Engineer: The target is a CheW-like domain-containing protein from Lentisphaerota.

Target sequence: MLLLTFRAGSQDYAINTRNVLEVIPIVEVRKLPGTPDYVRGVLNYRGRLVPVVDITWMIAGRASMEHLSSRIILVRYPEKDDSGNVLGLLVEHATSTVDRKTETFAASGVDTPGMPWMGKISVDGESSIQIVKIEDLLADELKTLLFAAPAGKSL

Starting minibinder: MSQEMVDYLLKKNKGTDQFGGLKIQEEIKKAVKKYRKSGKIEKLKEIYKKIYVDELIKKYHKNSSVKLSDEYLSEFYKDTIDLYFAMKLAE

Computed backbone of the complex, before any changes:
Amino acid sequence: MLLLTFRAGSQDYAINTRNVLEVIPIVEVRKLPGTPDYVRGVLNYRGRLVPVVDITWMIAGRASMEHLSSRIILVRYPEKDDSGNVLGLLVEHATSTVDRKTETFAASGVDTPGMPWMGKISVDGESSIQIVKIEDLLADELKTLLFAAPAGKSL
Amino acid sequence: MSQEMVDYLLKKNKGTDQFGGLKIQEEIKKAVKKYRKSGKIEKLKEIYKKIYVDELIKKYHKNSSVKLSDEYLSEFYKDTIDLYFAMKLAE
């Protein structure tokens, strides 16, 4: 499994590269009033509105800094209906990929209410990587707020 | 989010080409197809930088009031190119 790694606090995290569209620089985004603090804002990606969430805020309770390796990872948000929504993940230290075999993965020992997106842990020697489940990053209410309504529907 | 709100926010976030156009992506696909069999990965990296990453950074500077430092951009170029080809060669 090829993973895109990043850092939050003292721990390494990763997402599966399967849904990664592009990695772009940290850019100014337009804040949406009334969204949680970890919603950094929206950007215009090829004529599409893309909401950006700050993963450092979601994990560590602080805004991502403009570190030399801070990036926005554009991902295809996995939905059952394949809606084609795109989400921006603002992360720190997004500089490398790692290939991890499925037998290195274990269930997380972390019981984290409010963090359903915490997946399995991959351990290789002293190195551990916490998988982030992109599909669980947004609650249904937040998806409705952030993503455009389907074509041909009205409120 | 309603379509009216989406249209409003797109208008306020200038530039549909903030992050490169579909034509640039097609040129990258052609270059990958041409050079993959030869194993000339450094040539592919150079083409990807020239066709896509340079254009991405140029569009960023047109559409943002925030300036990225030369040091940040140097690391971004290196990281972004290496990440892209790490993912593509693993497919």

Analyst: Every structure and outcome here comes from computational prediction, with no laboratory measurement behind it.

Engineer: What happens with phenylalanine in place of the binder's Asn13, aspartate in place of Glu75 and tyrosine in place of Leu83?

Analyst: Computed binding goes down. Neither this variant nor the start has a reliable placement on the target, so contacts cannot explain these changes to helices 1 and 4. The start remains our template, the best design so far.

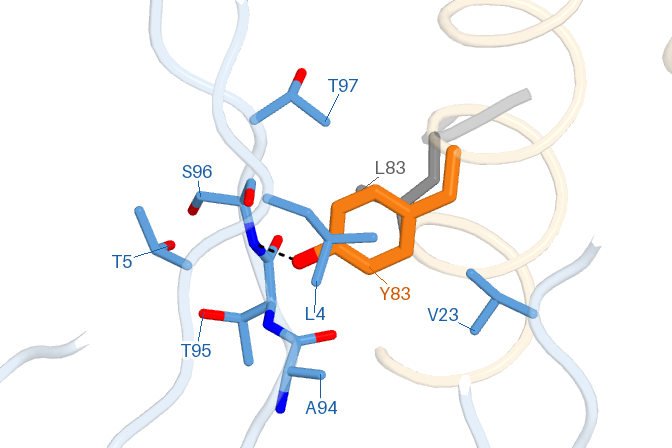
Tyrosine (new, orange) in place of Leu83 (old, gray), with target Leu4, Val23 and Thr97 (blue). Throughout, dashed lines are the polar contacts of just the one model drawn; some don't hold up in repeat predictions, and the text doesn't count them.

Engineer: And glutamine in place of Leu22, with glycine in place of Phe76?

Analyst: The pair is predicted to be deleterious. Helices 2 and 4 each lose a hydrophobic side chain, and glycine tends to destabilize helices, but the binding geometry is still too uncertain to interpret.

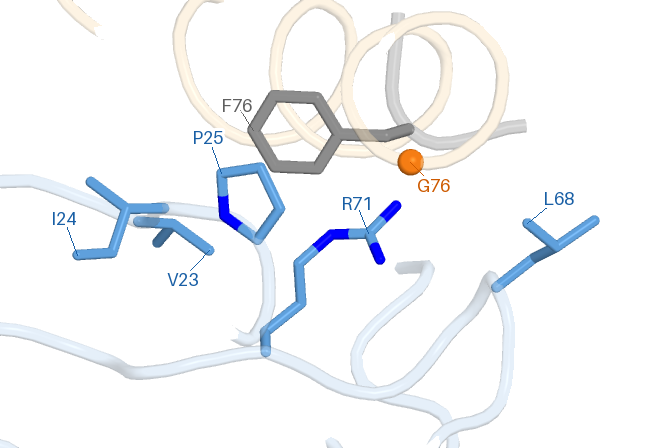
Glycine in place of Phe76, with target Val23, Ile24 and Pro25.

Engineer: What about leucine in place of Gln3, asparagine in place of Phe19 and lysine in place of Ile51?

Analyst: The modelled interface improves greatly, and this becomes the template. The binder now has a defined placement, although its Leu3 and Lys51 make no consistent contact and loop residue Asn19 only grazes target Glu22 and Ile24. These contacts neither explain the gain nor single out a mutation.

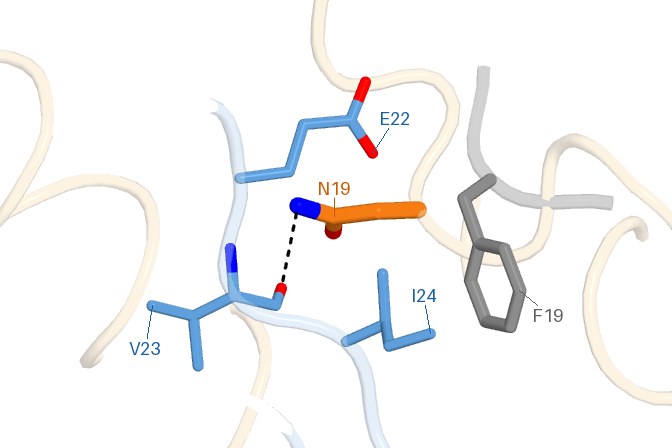
Asparagine in place of Phe19, the old binder overlaid on the new pose, with target Glu22 and Ile24.

Engineer: Phenylalanine in place of Gln18, isoleucine in place of Leu68 and valine in place of Phe76?

Analyst: Together they are predicted to be neutral, so the template stays. On helix 4, Val76 keeps target Pro25 and Arg71 but loses Val23 and Ile24. The binder's Phe18 gains packing against target Ile24 and Val27, which may compensate.

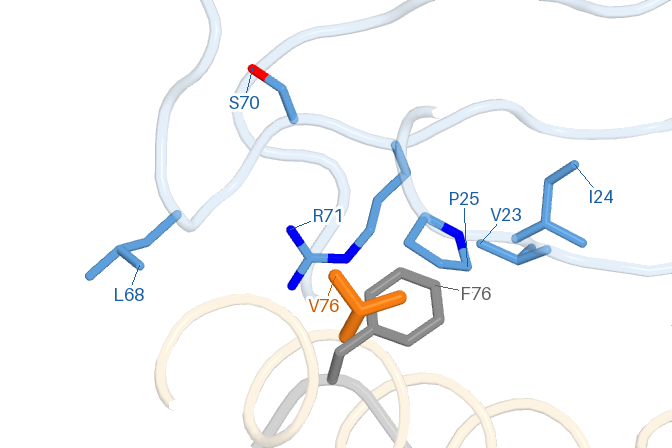
Valine in place of Phe76, with target Val23, Ile24, Pro25 and Arg71.

Engineer: How about methionine in place of Gln25, tryptophan in place of Tyr60 and glutamate in place of Asp79?

Analyst: Computed binding falls sharply. Binder positions 25 and 60 lose hydrogen bonds to the backbone of target Leu21 and Ile26, respectively. Trp60 gains target Val27 and Glu79 forms a salt bridge with target Arg71, but these apparently cannot offset the losses.

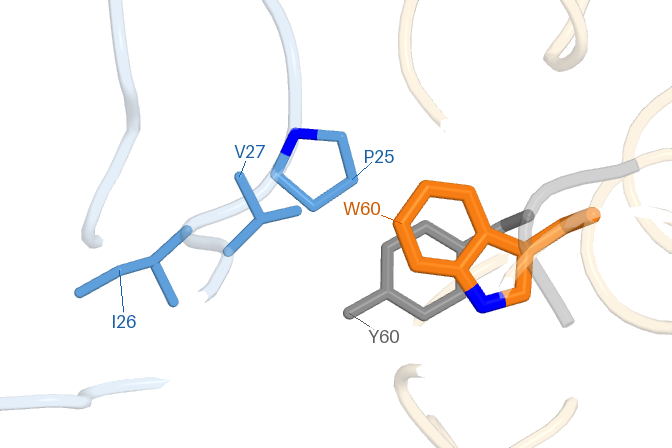
Tryptophan in place of Tyr60, with target Pro25, Ile26 and Val27.

Engineer: Glutamine in place of Leu10, lysine in place of Leu83 and methionine in place of Ala90?

Analyst: This variant is predicted to bind far more weakly. The binder shifts, and position 10 on helix 1 lets go of target Gly47, Arg48, Leu49 and Lys153. Lys83 loses target Val23 and brings positive charge near target Arg71, while Met90 still meets target Leu2. Making two hydrophobic contact sites polar plausibly does the damage.

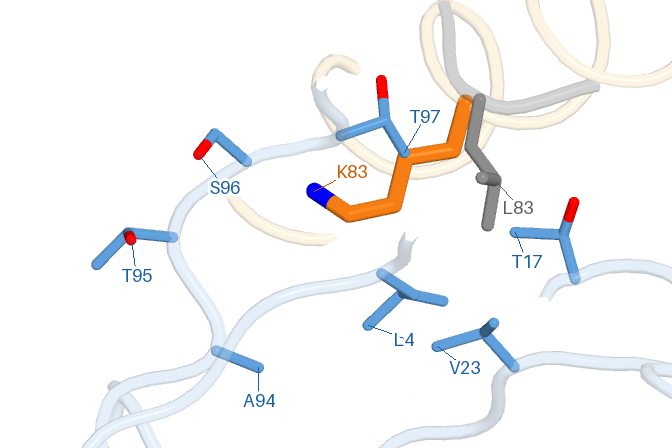
Lysine in place of Leu83, with target Leu4, Val23 and Thr97.

Engineer: What of methionine in place of Leu10, valine in place of Leu68 and threonine in place of Met87?

Analyst: The modelled interface deteriorates severely. Met10 retains only target Gly47, the binder's Val68 loses leucine's light contacts, and Thr87 trades target Val20 for Leu2. Shape may matter as well as hydrophobicity, though the three effects cannot be separated.

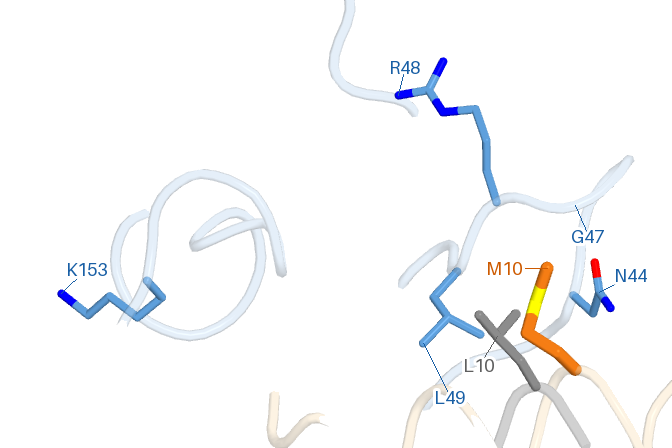
Methionine in place of Leu10, with target Gly47, Arg48 and Leu49.

Engineer: Tyrosine in place of Asn19 and isoleucine in place of Val66?

Analyst: These are expected to enhance affinity, and both enter the template. Where asparagine hardly reached the target, Tyr19 rests against its Ile24, Val27 and Tyr45. In another binder loop, position 66 moves from target Val27 and Glu28 to Ile26 and Val27. Binder Tyr60 and Ser64 also close in on that valine, suggesting better burial of a hydrophobic patch.

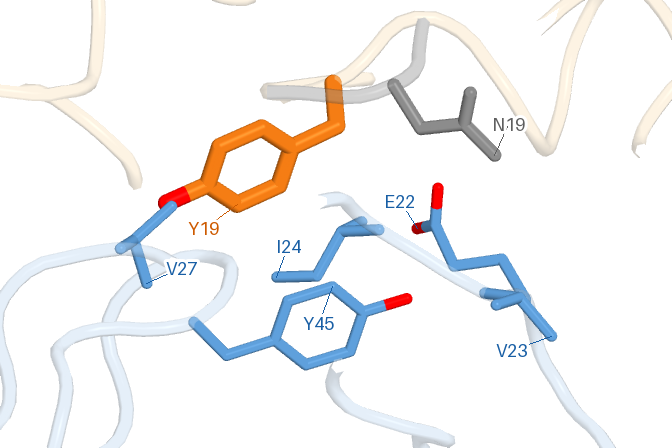
Tyrosine in place of Asn19, with target Ile24, Val27 and Tyr45.

Engineer: And aspartate in place of Tyr77, with valine in place of Ala90?

Analyst: Computed binding drops steeply, and the binder's placement becomes unreliable. In the template, these helix 4 residues lie against target Pro25 and Leu2, respectively. A charge replacing a ring beside nonpolar proline is a plausible cause, but branched valine also suits helices less than alanine does.

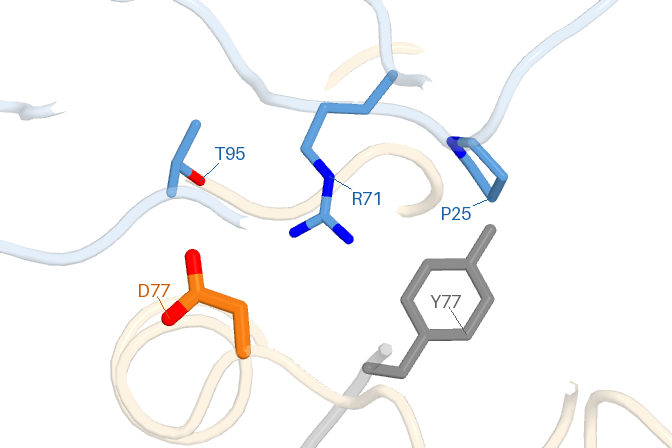
Aspartate in place of Tyr77, overlaid on the earlier pose, with target Pro25, Arg71 and Thr95.

Engineer: Histidine in place of Lys14 and aspartate in place of Tyr84?

Analyst: They are predicted to be strongly deleterious, again leaving no dependable placement. Lys14 only brushes target Arg46 and Gly47, whereas Tyr84 lies against target Glu22 and hydrogen-bonds to the backbone of Val23. Aspartate is probably too short for that bond and may repel the glutamate.

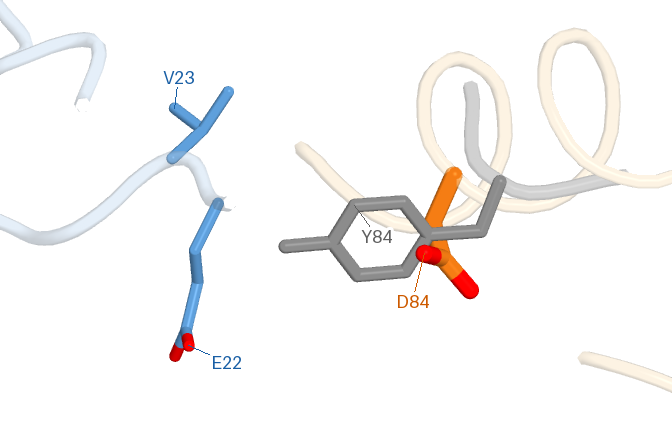
Aspartate in place of Tyr84, with target Glu22 and Val23.

Engineer: What about valine in place of Leu3 and methionine in place of Lys14?

Analyst: Computed binding is essentially unchanged, and neither is kept. Val3 picks up target Leu155, while Met14 skims target Arg46 and Gly47 as lysine does. Both positions seem peripheral.

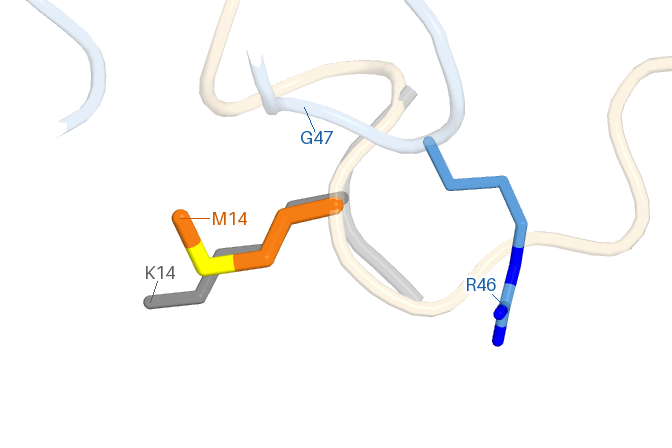
Methionine in place of Lys14, with target Arg46 and Gly47.

Engineer: Glutamate in place of Met1, serine in place of Asn13 and asparagine in place of Ile66?

Analyst: The set is predicted to be neutral, leaving the template as it is. Position 1 loosens from target Arg30, Ser13 hydrogen-bonds to target Asn44, and Asn66 exchanges target Ile26 for Glu28, bonding to its backbone. These polar gains may balance the losses, which include binder Tyr60's hydrogen bond.

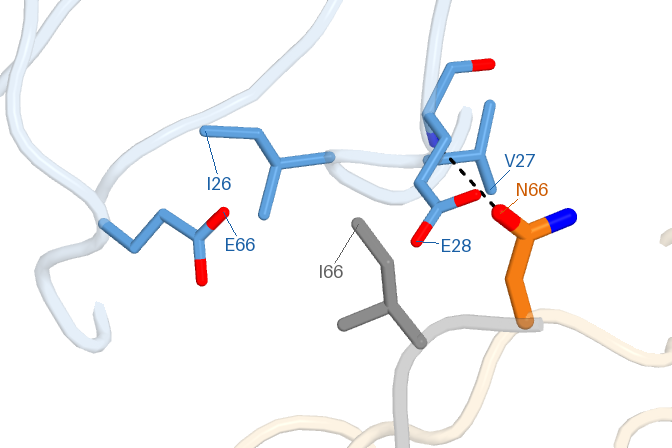
Asparagine in place of Ile66, with target Ile26, Val27 and Glu28.

Engineer: How do phenylalanine in place of Gln25 and tyrosine in place of Leu73 fare?

Analyst: They are expected to reduce affinity greatly. Tyr73 keeps target Pro25, but Phe25 cannot hydrogen-bond through its side chain to target Leu21, and the binder shifts. Both variants replacing Gln25 suffer badly, suggesting that its bond matters, although neither isolates it.

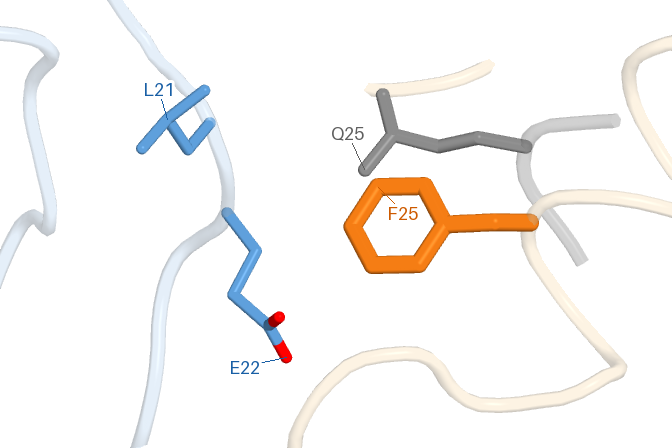
Phenylalanine in place of Gln25, with target Leu21 and Glu22.

Engineer: Isoleucine in place of Asn13 and leucine in place of Phe76?

Analyst: The modelled interface deteriorates. Position 13 leaves target Arg46 for Arg30 and Leu43, Leu76 loses target Val23, and the binder moves. Since the variant with Val76 tolerates losing that contact, repositioning around Ile13 may contribute.

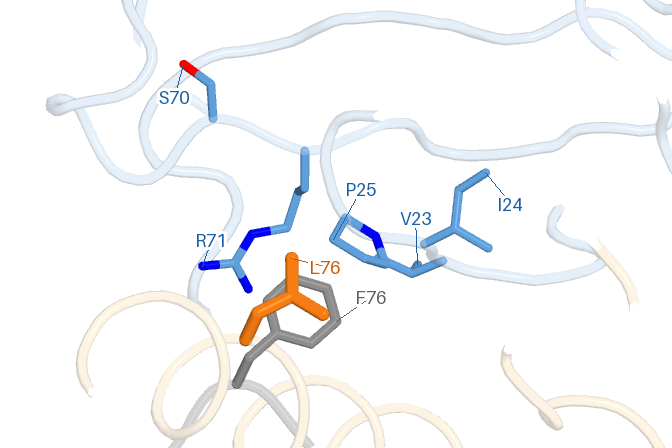
Leucine in place of Phe76, with target Val23, Ile24, Pro25 and Arg71.

Engineer: And proline in place of Gln18, phenylalanine in place of Tyr19 and valine in place of Ile66?

Analyst: Computed binding stays about level, so the template stands. Phe19 preserves the contacts with target Ile24, Val27 and Tyr45, suggesting that the ring matters more than the hydroxyl. Position 18 gives up hydrogen bonds to target Asn44 and Arg46, and Val66 returns to target Val27 and Glu28, with no evident net cost.

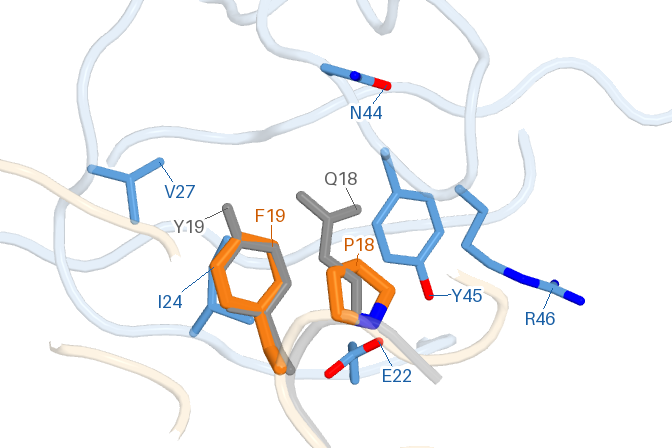
Phenylalanine in place of Tyr19 and proline in place of Gln18, with target Ile24, Val27, Tyr45 and Arg46.

Engineer: Valine in place of Leu9, lysine in place of Leu22 and arginine in place of Ser65?

Analyst: Predicted affinity hardly moves, and none is retained. Position 9 still bonds to target Asn44 through its own backbone, and Lys22 still lies against target Arg46, perhaps using its hydrocarbon stem. Position 65 loses its hydrogen bond to target Glu28, while new bonds form elsewhere.

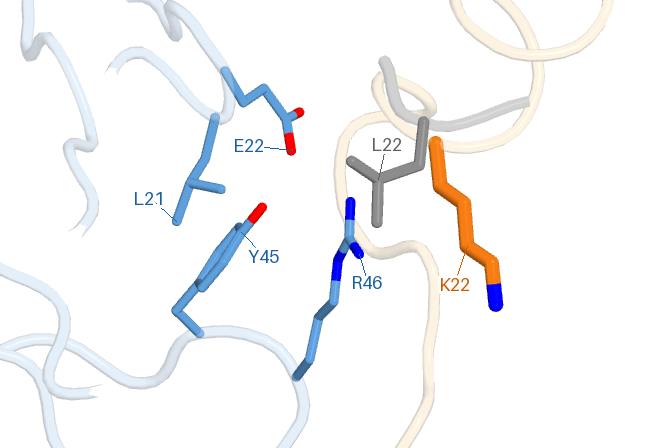
Lysine in place of Leu22, with target Glu22, Tyr45 and Arg46.

Engineer: Which design comes out best overall?

Analyst: The template carrying Leu3, Tyr19, Lys51 and Ile66, which has a confidently modelled interface and is predicted to bind far more tightly than the start.

Final sequence: MSLEMVDYLLKKNKGTDQYGGLKIQEEIKKAVKKYRKSGKIEKLKEIYKKKYVDELIKKYHKNSSIKLSDEYLSEFYKDTIDLYFAMKLAE

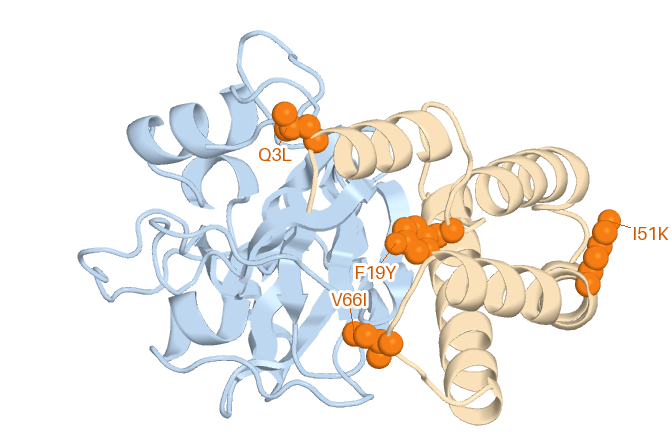
The final complex, with the target pale blue, the binder pale orange and side chains differing from the start as orange spheres.

Engineer: What does this target want from a binder?

Analyst: The predictions favor hydrophobic cover over target Val23 through Val27, edged by hydrogen bonds to its backbone. Because the mutations come in groups, individual roles are inferred.

On the binder, that means an aromatic ring at 19, with Tyr60, Leu73, Phe76 and Tyr77 gathered around target Pro25. Binder Gln25 and Tyr84 supply side chains able to bond to the target strand at Leu21 and Val23. Leucine is favored at 10, against target Gly47 through Leu49, and at 83, against target Leu4, Val23 and Thr97, with binder Met87 extending the nonpolar surface. Binder positions 3 and 66 appear more permissive.

The predictions argue against charges at 77, 83 or 84, against swapping Gln25 for a hydrophobic residue, and against disturbing Leu10. An added contact, even a salt bridge, need not improve computed binding when established ones are lost.